# Side chains at a nanobody interface with a rhodanese-like protein

The target is a rhodanese-like domain-containing protein from Actinomycetota, possibly a single domain of it.

Target sequence: MIIDVRTPEEFAAGYLDGAVLIDFKNPSFDAEIAKLDTTASYIVYCRSGNRSAQAAERMREVGITDITDLGSLENASAQTGVAIVQG

Starting nanobody: QVQLVETGGGLVQAGGSLRLSCAASGNDFNIFYMGWYRQAPGKQRELVAAILRDGSTNYADSVQGRFTISRDNAKNAVYLQMNSLTPEDTAVYFCNAKGLSRESYSGVYNYWGQGTQVTVSS

Backbone model:
């Protein structure tokens, strides 16, 4: 599952095709990640890598162990070959 | 799906070197992450080294400076050069790859090899 942890405004301007938005700065972030399957594999990205690193730490705290933090949207696109699309 | 085949394990004396190889077969997924994990008897599996599509690498502290991971994107292969081996490096080494479906990109798939034994004698 590809998780975009940016703001809705950032997501609207372009996101990785197939990504699910879970805004790291939203007060509901911890509740949303608690619903995730802890046995699944995740990719996390943000604008520059700061929020994705923090999001990954929070996901580990709720028992998710298979997390690949790819930092920025641009790097996540380059590493995966997945296109940046607009909604 | 993706199948991973490890080669290059074996018995080596301390101070020696080994080169592990792993090739991914099956073209249904974009492989963006390849790596090596190891598991010694009675211990949990631990990351040894990982490499991304662009060649960016990550190493466990215990192998930094002694082990070098590399990849061949054309072959979907990953290599681990292990130098200055010690008996503490004795473990089963597992190849790992993570990919995305070419069709949906919504699923991240995690693949493991069967493992190859590395034994370092004193």

The starting design has no dependable modeled position on the target. Each candidate is built from, and compared with, the best design so far, called the working design. Structures and effects on binding are all computed, and none has been tested by experiment. Residues are numbered sequentially along each chain, without antibody numbering. Substitutions are always in the nanobody, mostly in its binding loops, CDR1, CDR2 and CDR3.

## 1. Positions 32 and 105

Changing phenylalanine 32 to tryptophan in CDR1 and tyrosine 105 to phenylalanine in CDR3 gives a candidate predicted to bind more weakly. One ring grows and the other loses its hydroxyl, but neither design docks convincingly, so no contacts explain the difference. The starting design stays.

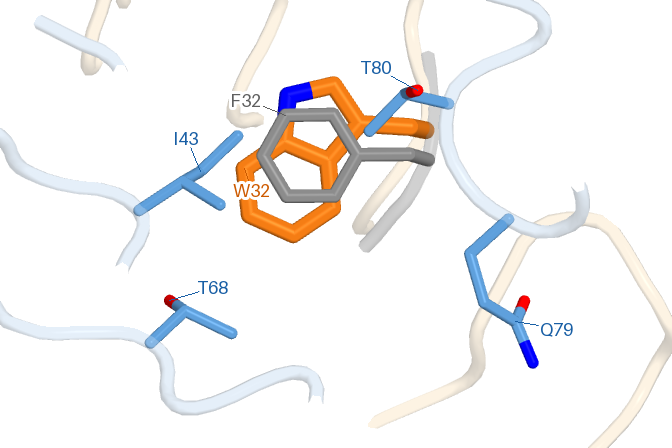
Phenylalanine 32 to tryptophan near target Ile43, Thr68, Gln79 and Thr80, with the old side chain gray, the new one orange and target residues blue. In every panel, a dashed line is a polar contact in that particular model; the discussion ignores those that don't recur across predictions.

## 2. Positions 53 and 100

With arginine 53 to lysine in CDR2 and leucine 100 to valine in CDR3, predicted affinity increases, and this becomes the working design. A defined binding position now emerges. Lys53 lies against target Gln79 and makes a backbone hydrogen bond to it, while Val100 packs against target Thr80 and Val82. Both side chains are smaller than before, which may let the loops settle closer, although their separate contributions are unknown.

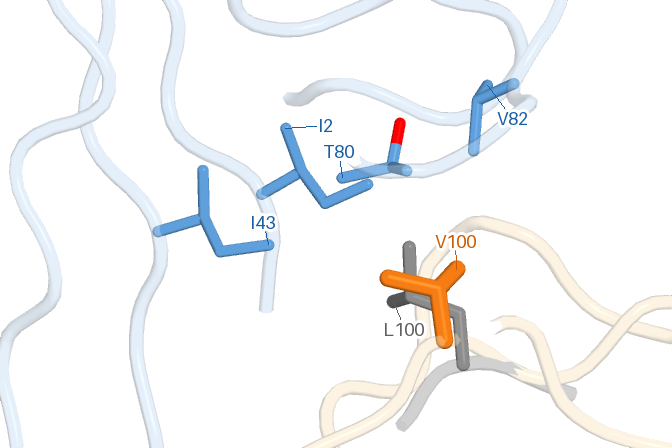
Leucine 100 to valine, with target Ile2, Ile43, Thr80 and Val82.

## 3. Positions 31 and 98

This candidate takes isoleucine 31 to leucine in CDR1 and lysine 98 to arginine in CDR3. Predicted affinity decreases, and neither is kept. Ile31 has no consistent target contact, whereas Lys98 forms a salt bridge with target Asp66. After the substitutions, the nanobody's placement is uncertain. Arginine keeps the charge, but its broad, flat tip may fit poorly here; an effect of Leu31 on loop shape is also possible.

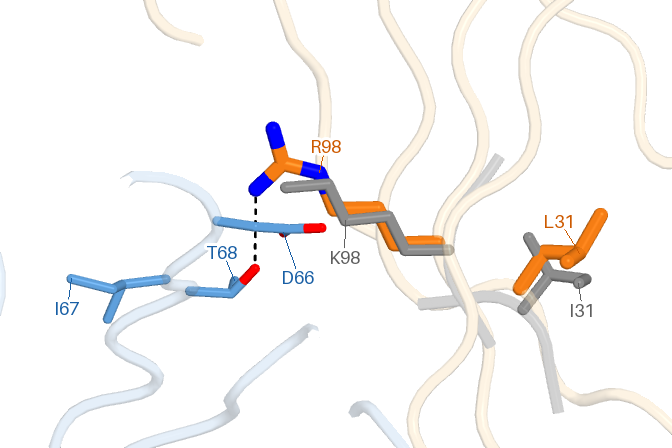
Lysine 98 to arginine and isoleucine 31 to leucine, with target Asp66, Ile67 and Thr68.

## 4. Positions 52 and 106

Leucine 52 to tryptophan in CDR2, together with serine 106 to aspartate in CDR3, is predicted to bind much more weakly. The pair is dropped. Leu52 fits against target Leu70 and Gln79, and Ser106 grazes target Met1, Ile2 and Gly18, but the candidate has no reliable arrangement. A bulky indole could crowd the first patch, or a new charge could disturb the second.

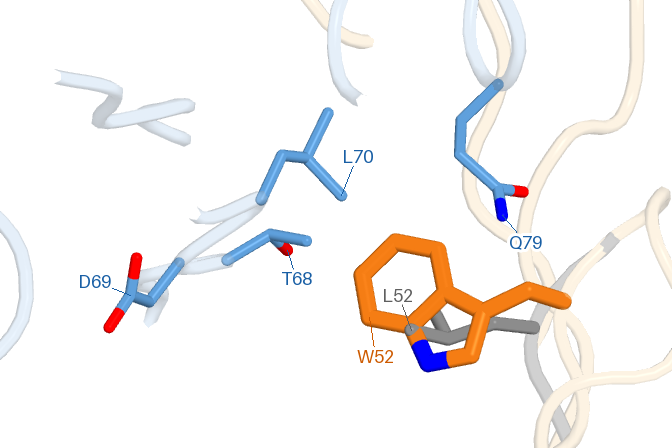
Leucine 52 to tryptophan, with target Thr68, Asp69, Leu70 and Gln79.

## 5. Position 107

Substituting glycine 107 to glutamate in CDR3 increases predicted affinity, and Glu107 joins the working design. The contacts do not explain the gain: both residues only brush target Met1, and the nanobody's Val100 loses its packing against target Val82.

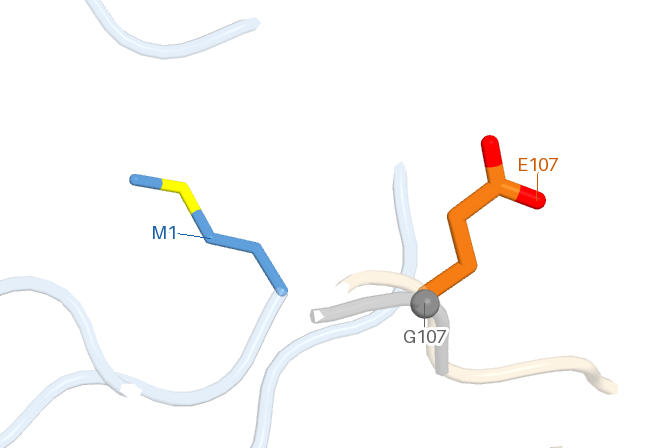
Glycine 107 to glutamate, beside target Met1.

## 6. Position 56

Serine 56 to arginine in CDR2 leaves predicted affinity about the same, so serine stays. Serine makes no lasting contact, while the longer arginine skims target Asp69, Leu70, Asn75 and Gln79. Its positive charge comes near an aspartate without forming a salt bridge, and proximity alone seems to add little.

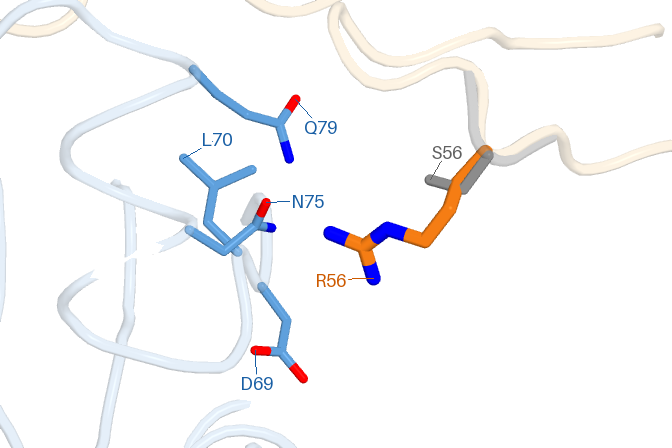
Serine 56 to arginine, with target Asp69, Leu70, Asn75 and Gln79.

## 7. Positions 53 and 56

When lysine 53 to arginine accompanies serine 56 to arginine, both in CDR2, predicted affinity decreases sharply. The working design stands. Lys53 has packing and a backbone hydrogen bond with target Gln79, but the candidate cannot be placed with confidence. Since Arg56 alone is neutral, the loss points to Arg53, at least in this pairing. Its larger tip may disturb the fit, consistent with candidate 2.

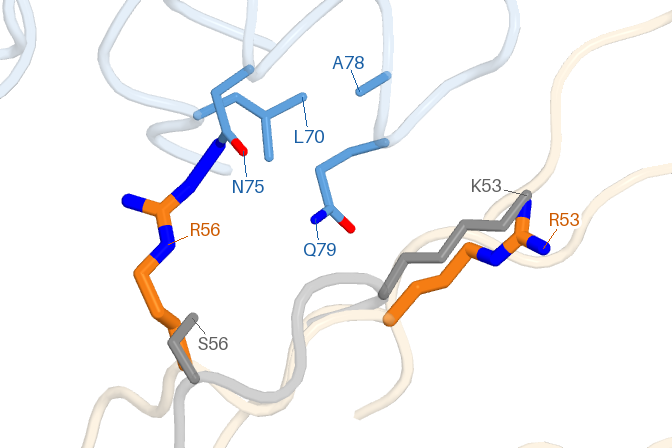
Lysine 53 to arginine and serine 56 to arginine, with target Leu70, Asn75, Ala78 and Gln79.

## 8. Position 33

The candidate carrying tyrosine 33 to asparagine in CDR1 is predicted to bind far more weakly and is set aside. Tyr33 makes only glancing contact with target Thr68, yet without it the complex is poorly defined. So light a contact hardly explains the loss; the ring may instead support the neighboring loops.

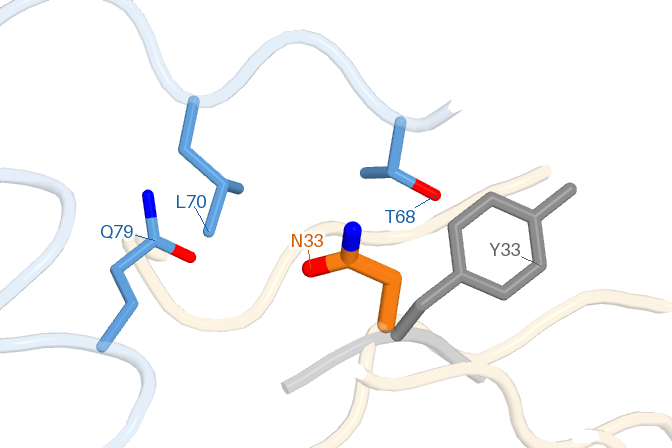
Tyrosine 33 to asparagine, laid onto the earlier design's pose, with target Thr68, Leu70 and Gln79.

## 9. Position 109

After tyrosine 109 to isoleucine in CDR3, predicted affinity is essentially unchanged, and tyrosine remains. Its faint contact with target Ser41 disappears with isoleucine, suggesting that this ring contributes little to the interface.

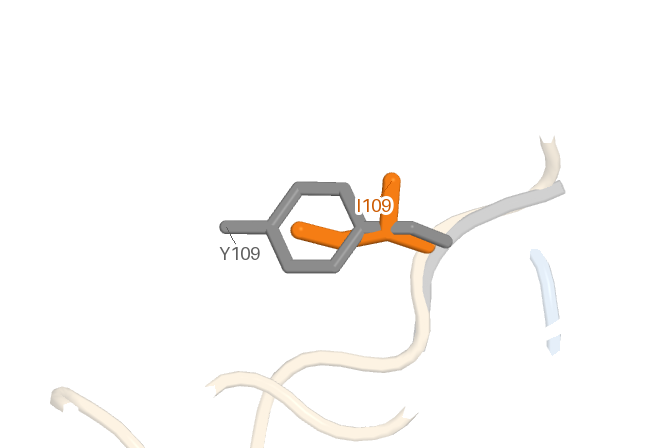
Tyrosine 109 to isoleucine, with no target residue close enough to be drawn.

## 10. Positions 52 and 54

Two CDR2 substitutions, leucine 52 to methionine and aspartate 54 to asparagine, leave predicted affinity about level. Neither is adopted. Leucine's packing on target Leu70 and Gln79 gives way to methionine's lighter touch on these and target Thr68. Asn54 preserves aspartate's packing and hydrogen bonds with target Gln79, including the backbone bond. Shape and hydrogen bonding therefore seem more important than charge at position 54.

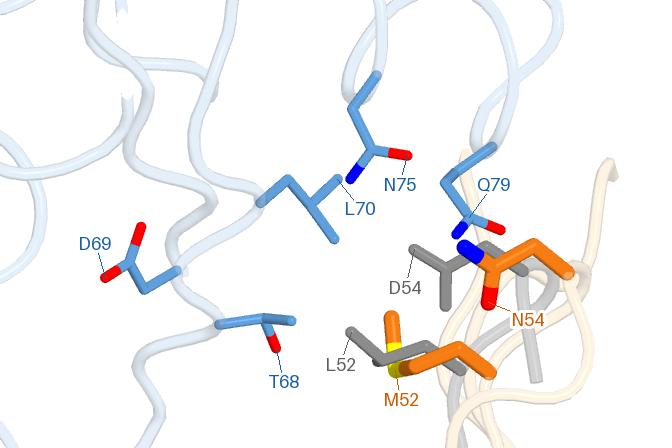
Aspartate 54 to asparagine and leucine 52 to methionine, with target Thr68, Leu70, Asn75 and Gln79.

## 11. Positions 106 and 109

Serine 106 to aspartate and tyrosine 109 to glutamate, both in CDR3, yield a candidate predicted to bind more weakly. It is not carried forward. Asp106 grazes target Met1, Ile2 and Gly18 as serine does, while Glu109 loses tyrosine's touch on target Ser41.

Elsewhere, Val100 regains target Val82, but target Gln79 loses its packing with Leu52 and its backbone hydrogen bond with Asp54. Two added negative charges may shift the nanobody on this acidic target.

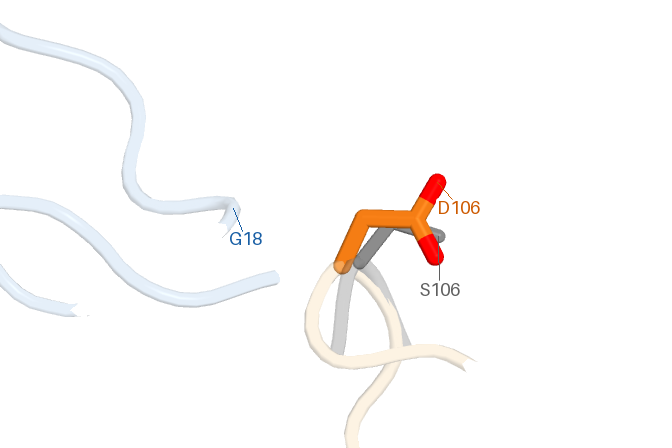
Serine 106 to aspartate, near target Gly18.

## 12. Position 108

Predicted affinity decreases greatly with valine 108 to phenylalanine in CDR3, so valine is retained. Val108 nestles against target Met1, Ser41 and Ile43, all on strands, whereas the phenylalanine candidate finds no dependable position. Both side chains are hydrophobic, so the likely problem is a ring too large for the space.

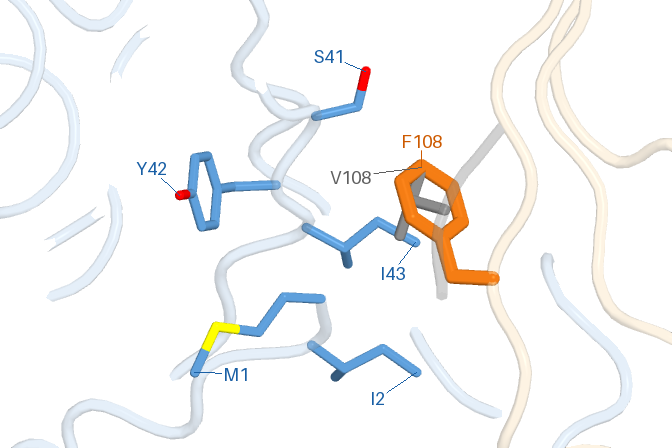
Valine 108 to phenylalanine, with target Met1, Ile2, Ser41, Tyr42 and Ile43.

## 13. Positions 53 and 54

Combining lysine 53 to proline with aspartate 54 to threonine in CDR2 produces a candidate predicted to bind much more weakly, and both are discarded. The original residues each pack against and hydrogen-bond to target Gln79; with the replacements, docking is uncertain. Proline lacks a backbone NH and threonine branches close to the main chain, so either could distort this turn.

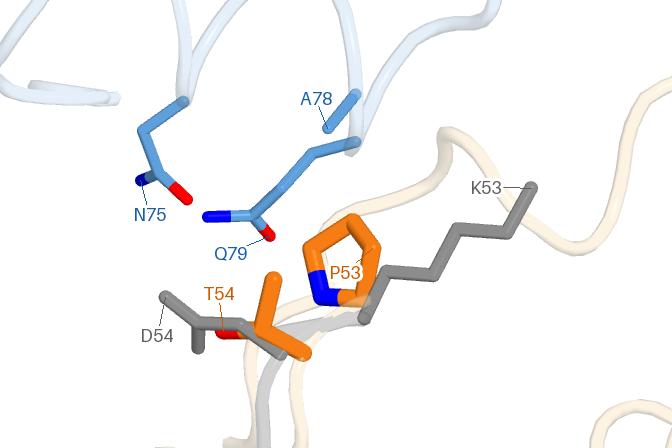
Aspartate 54 to threonine and lysine 53 to proline, laid onto the earlier design's pose, with target Asn75, Ala78 and Gln79.

## 14. Position 32

Made alone, phenylalanine 32 to tryptophan in CDR1 decreases predicted affinity steeply. Phe32 stays. Its ring packs against target Ile43, Thr68, Gln79 and Thr80, spanning strands and a helix, and the tryptophan candidate has no clear placement. The larger ring system probably overfills this space, which may also bear on candidate 1.

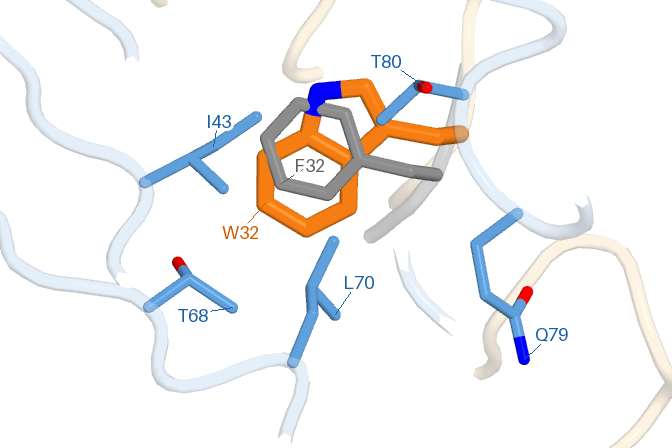
Phenylalanine 32 to tryptophan, with target Ile43, Thr68, Leu70, Gln79 and Thr80.

## 15. Positions 105 and 106

With tyrosine 105 to threonine and serine 106 to glycine in CDR3, the nanobody is predicted to bind more tightly. Both enter the working design. Tyrosine's packing on target Asp17 and Val82 gives way to threonine's light touch on target Gly18. Where serine only grazes the surface, Gly106 forms a hydrogen bond between its backbone and that of target Ile2. Val100 also recovers target Val82. Smaller side chains and glycine's flexibility may let the main chain approach, though the credit belongs to the pair.

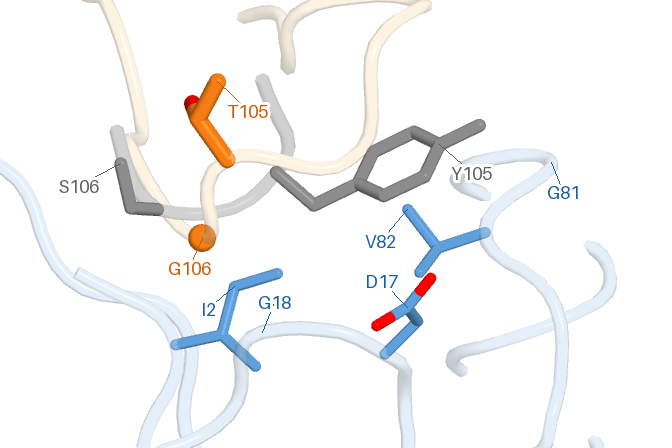
Serine 106 to glycine and tyrosine 105 to threonine, with target Ile2, Asp17, Gly18 and Val82.

## 16. Position 98

Changing lysine 98 to phenylalanine in CDR3 greatly decreases predicted affinity, and lysine is kept. A nonpolar ring cannot replace the salt bridge to target Asp66, and the modeled complex becomes unreliable. Since the arginine in candidate 3 also accompanies a loss, this site may need lysine's slender shape as well as its charge.

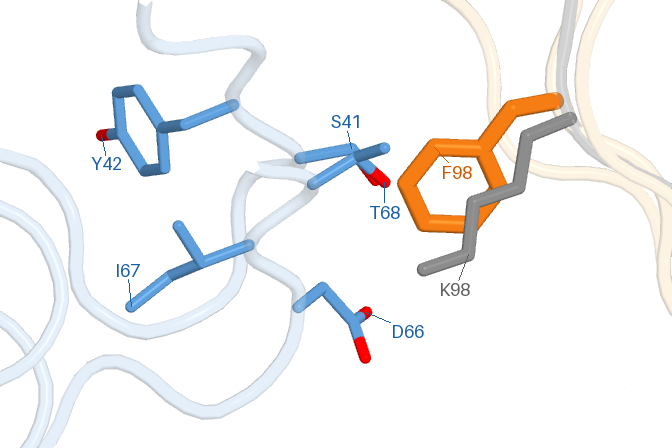
Lysine 98 to phenylalanine, with target Ser41, Tyr42, Asp66 and Thr68.

## 17. Positions 101 and 104

Serine 101 to arginine and serine 104 to glycine, both in CDR3, increase predicted affinity and pass into the working design. Arg101 brushes target Val82, where serine has no regular contact. Gly104 trades serine's packing on target Asp17 for slight contacts with target Asp17, Gly18 and Val82. These offer no clear explanation, though added flexibility or a more favorable overall charge might contribute.

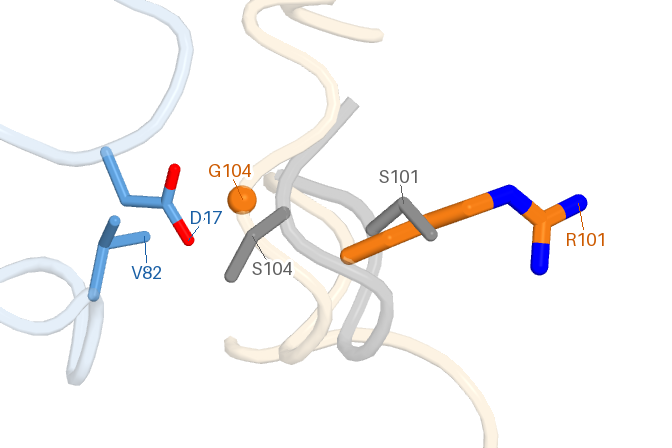
Serine 104 to glycine and serine 101 to arginine, with target Asp17 and Val82.

## 18. Positions 104 and 108

The CDR3 pair glycine 104 to aspartate and valine 108 to serine is predicted to bind far more weakly, leaving the working design unchanged. Asp104 loses glycine's light contacts with target Asp17, Gly18 and Val82. Ser108 still packs on target Ile43, but replaces valine's packing on target Met1 and Ser41 with hydrogen bonds to their backbones. Lys98 also gains a hydrogen bond to target Thr68.

The new bonds do not rescue the candidate. Lost hydrophobic packing, repulsion from target Asp17, or both may outweigh them.

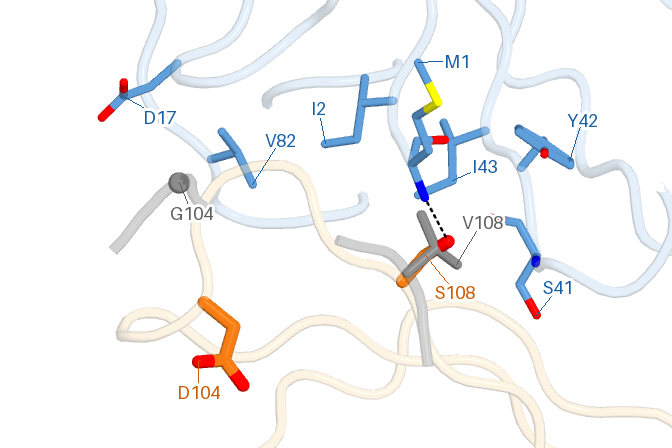
Valine 108 to serine and glycine 104 to aspartate, with target Met1, Asp17, Ser41, Ile43 and Val82.

## The resulting design

Candidate 17 is the best overall. It is predicted to bind far more tightly than the starting design, with a confidently modeled interface. It carries forward Lys53, Val100, Arg101, Gly104, Thr105, Gly106 and Glu107.

Final nanobody: QVQLVETGGGLVQAGGSLRLSCAASGNDFNIFYMGWYRQAPGKQRELVAAILKDGSTNYADSVQGRFTISRDNAKNAVYLQMNSLTPEDTAVYFCNAKGVRREGTGEVYNYWGQGTQVTVSS

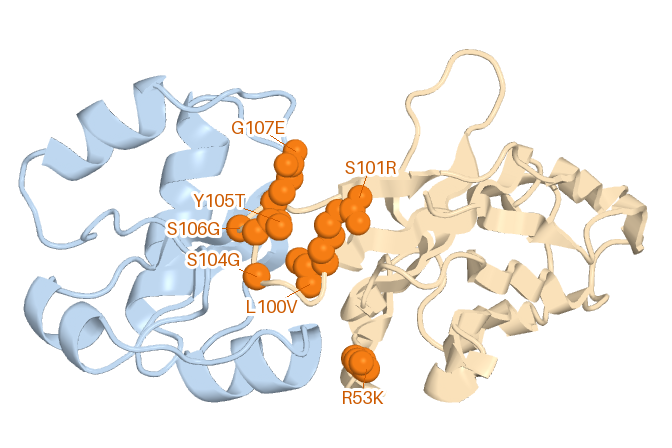
The whole final complex, with the target pale blue, the nanobody pale orange and side chains that differ from the start as orange spheres.

## What this target wants from a binder

The predictions favor hydrophobic side chains of closely matched size. Phe32 covers target Ile43, Thr68 and Thr80, while Leu52 meets target Leu70 and Gln79. Small, branched valines suit position 100, against target Thr80 and Val82, and position 108, against target Met1, Ser41 and Ile43.

Polar contacts complete the modeled interface. Lys53 and Asp54 hold target Gln79, with asparagine apparently tolerated at 54, and Lys98 pairs with target Asp66. A compact, flexible stretch at 104 to 106 is favored, with Gly106 bonding to the backbone of target Ile2. Asn30 bonds to the backbone of target Gln79 and Thr80, and Asn110 to target Asp66, although neither asparagine is varied.

The predictions argue against larger rings at 32 and 108, phenylalanine at 98 and asparagine in place of Tyr33. Evidence from paired substitutions also cautions against tryptophan at 52, arginine or proline at 53, threonine at 54, arginine at 98 and serine at 108. Aspartate at 104 or 106 appears only in candidates with lower predicted affinity, yet Glu107 is favored, so negative charge must be judged position by position.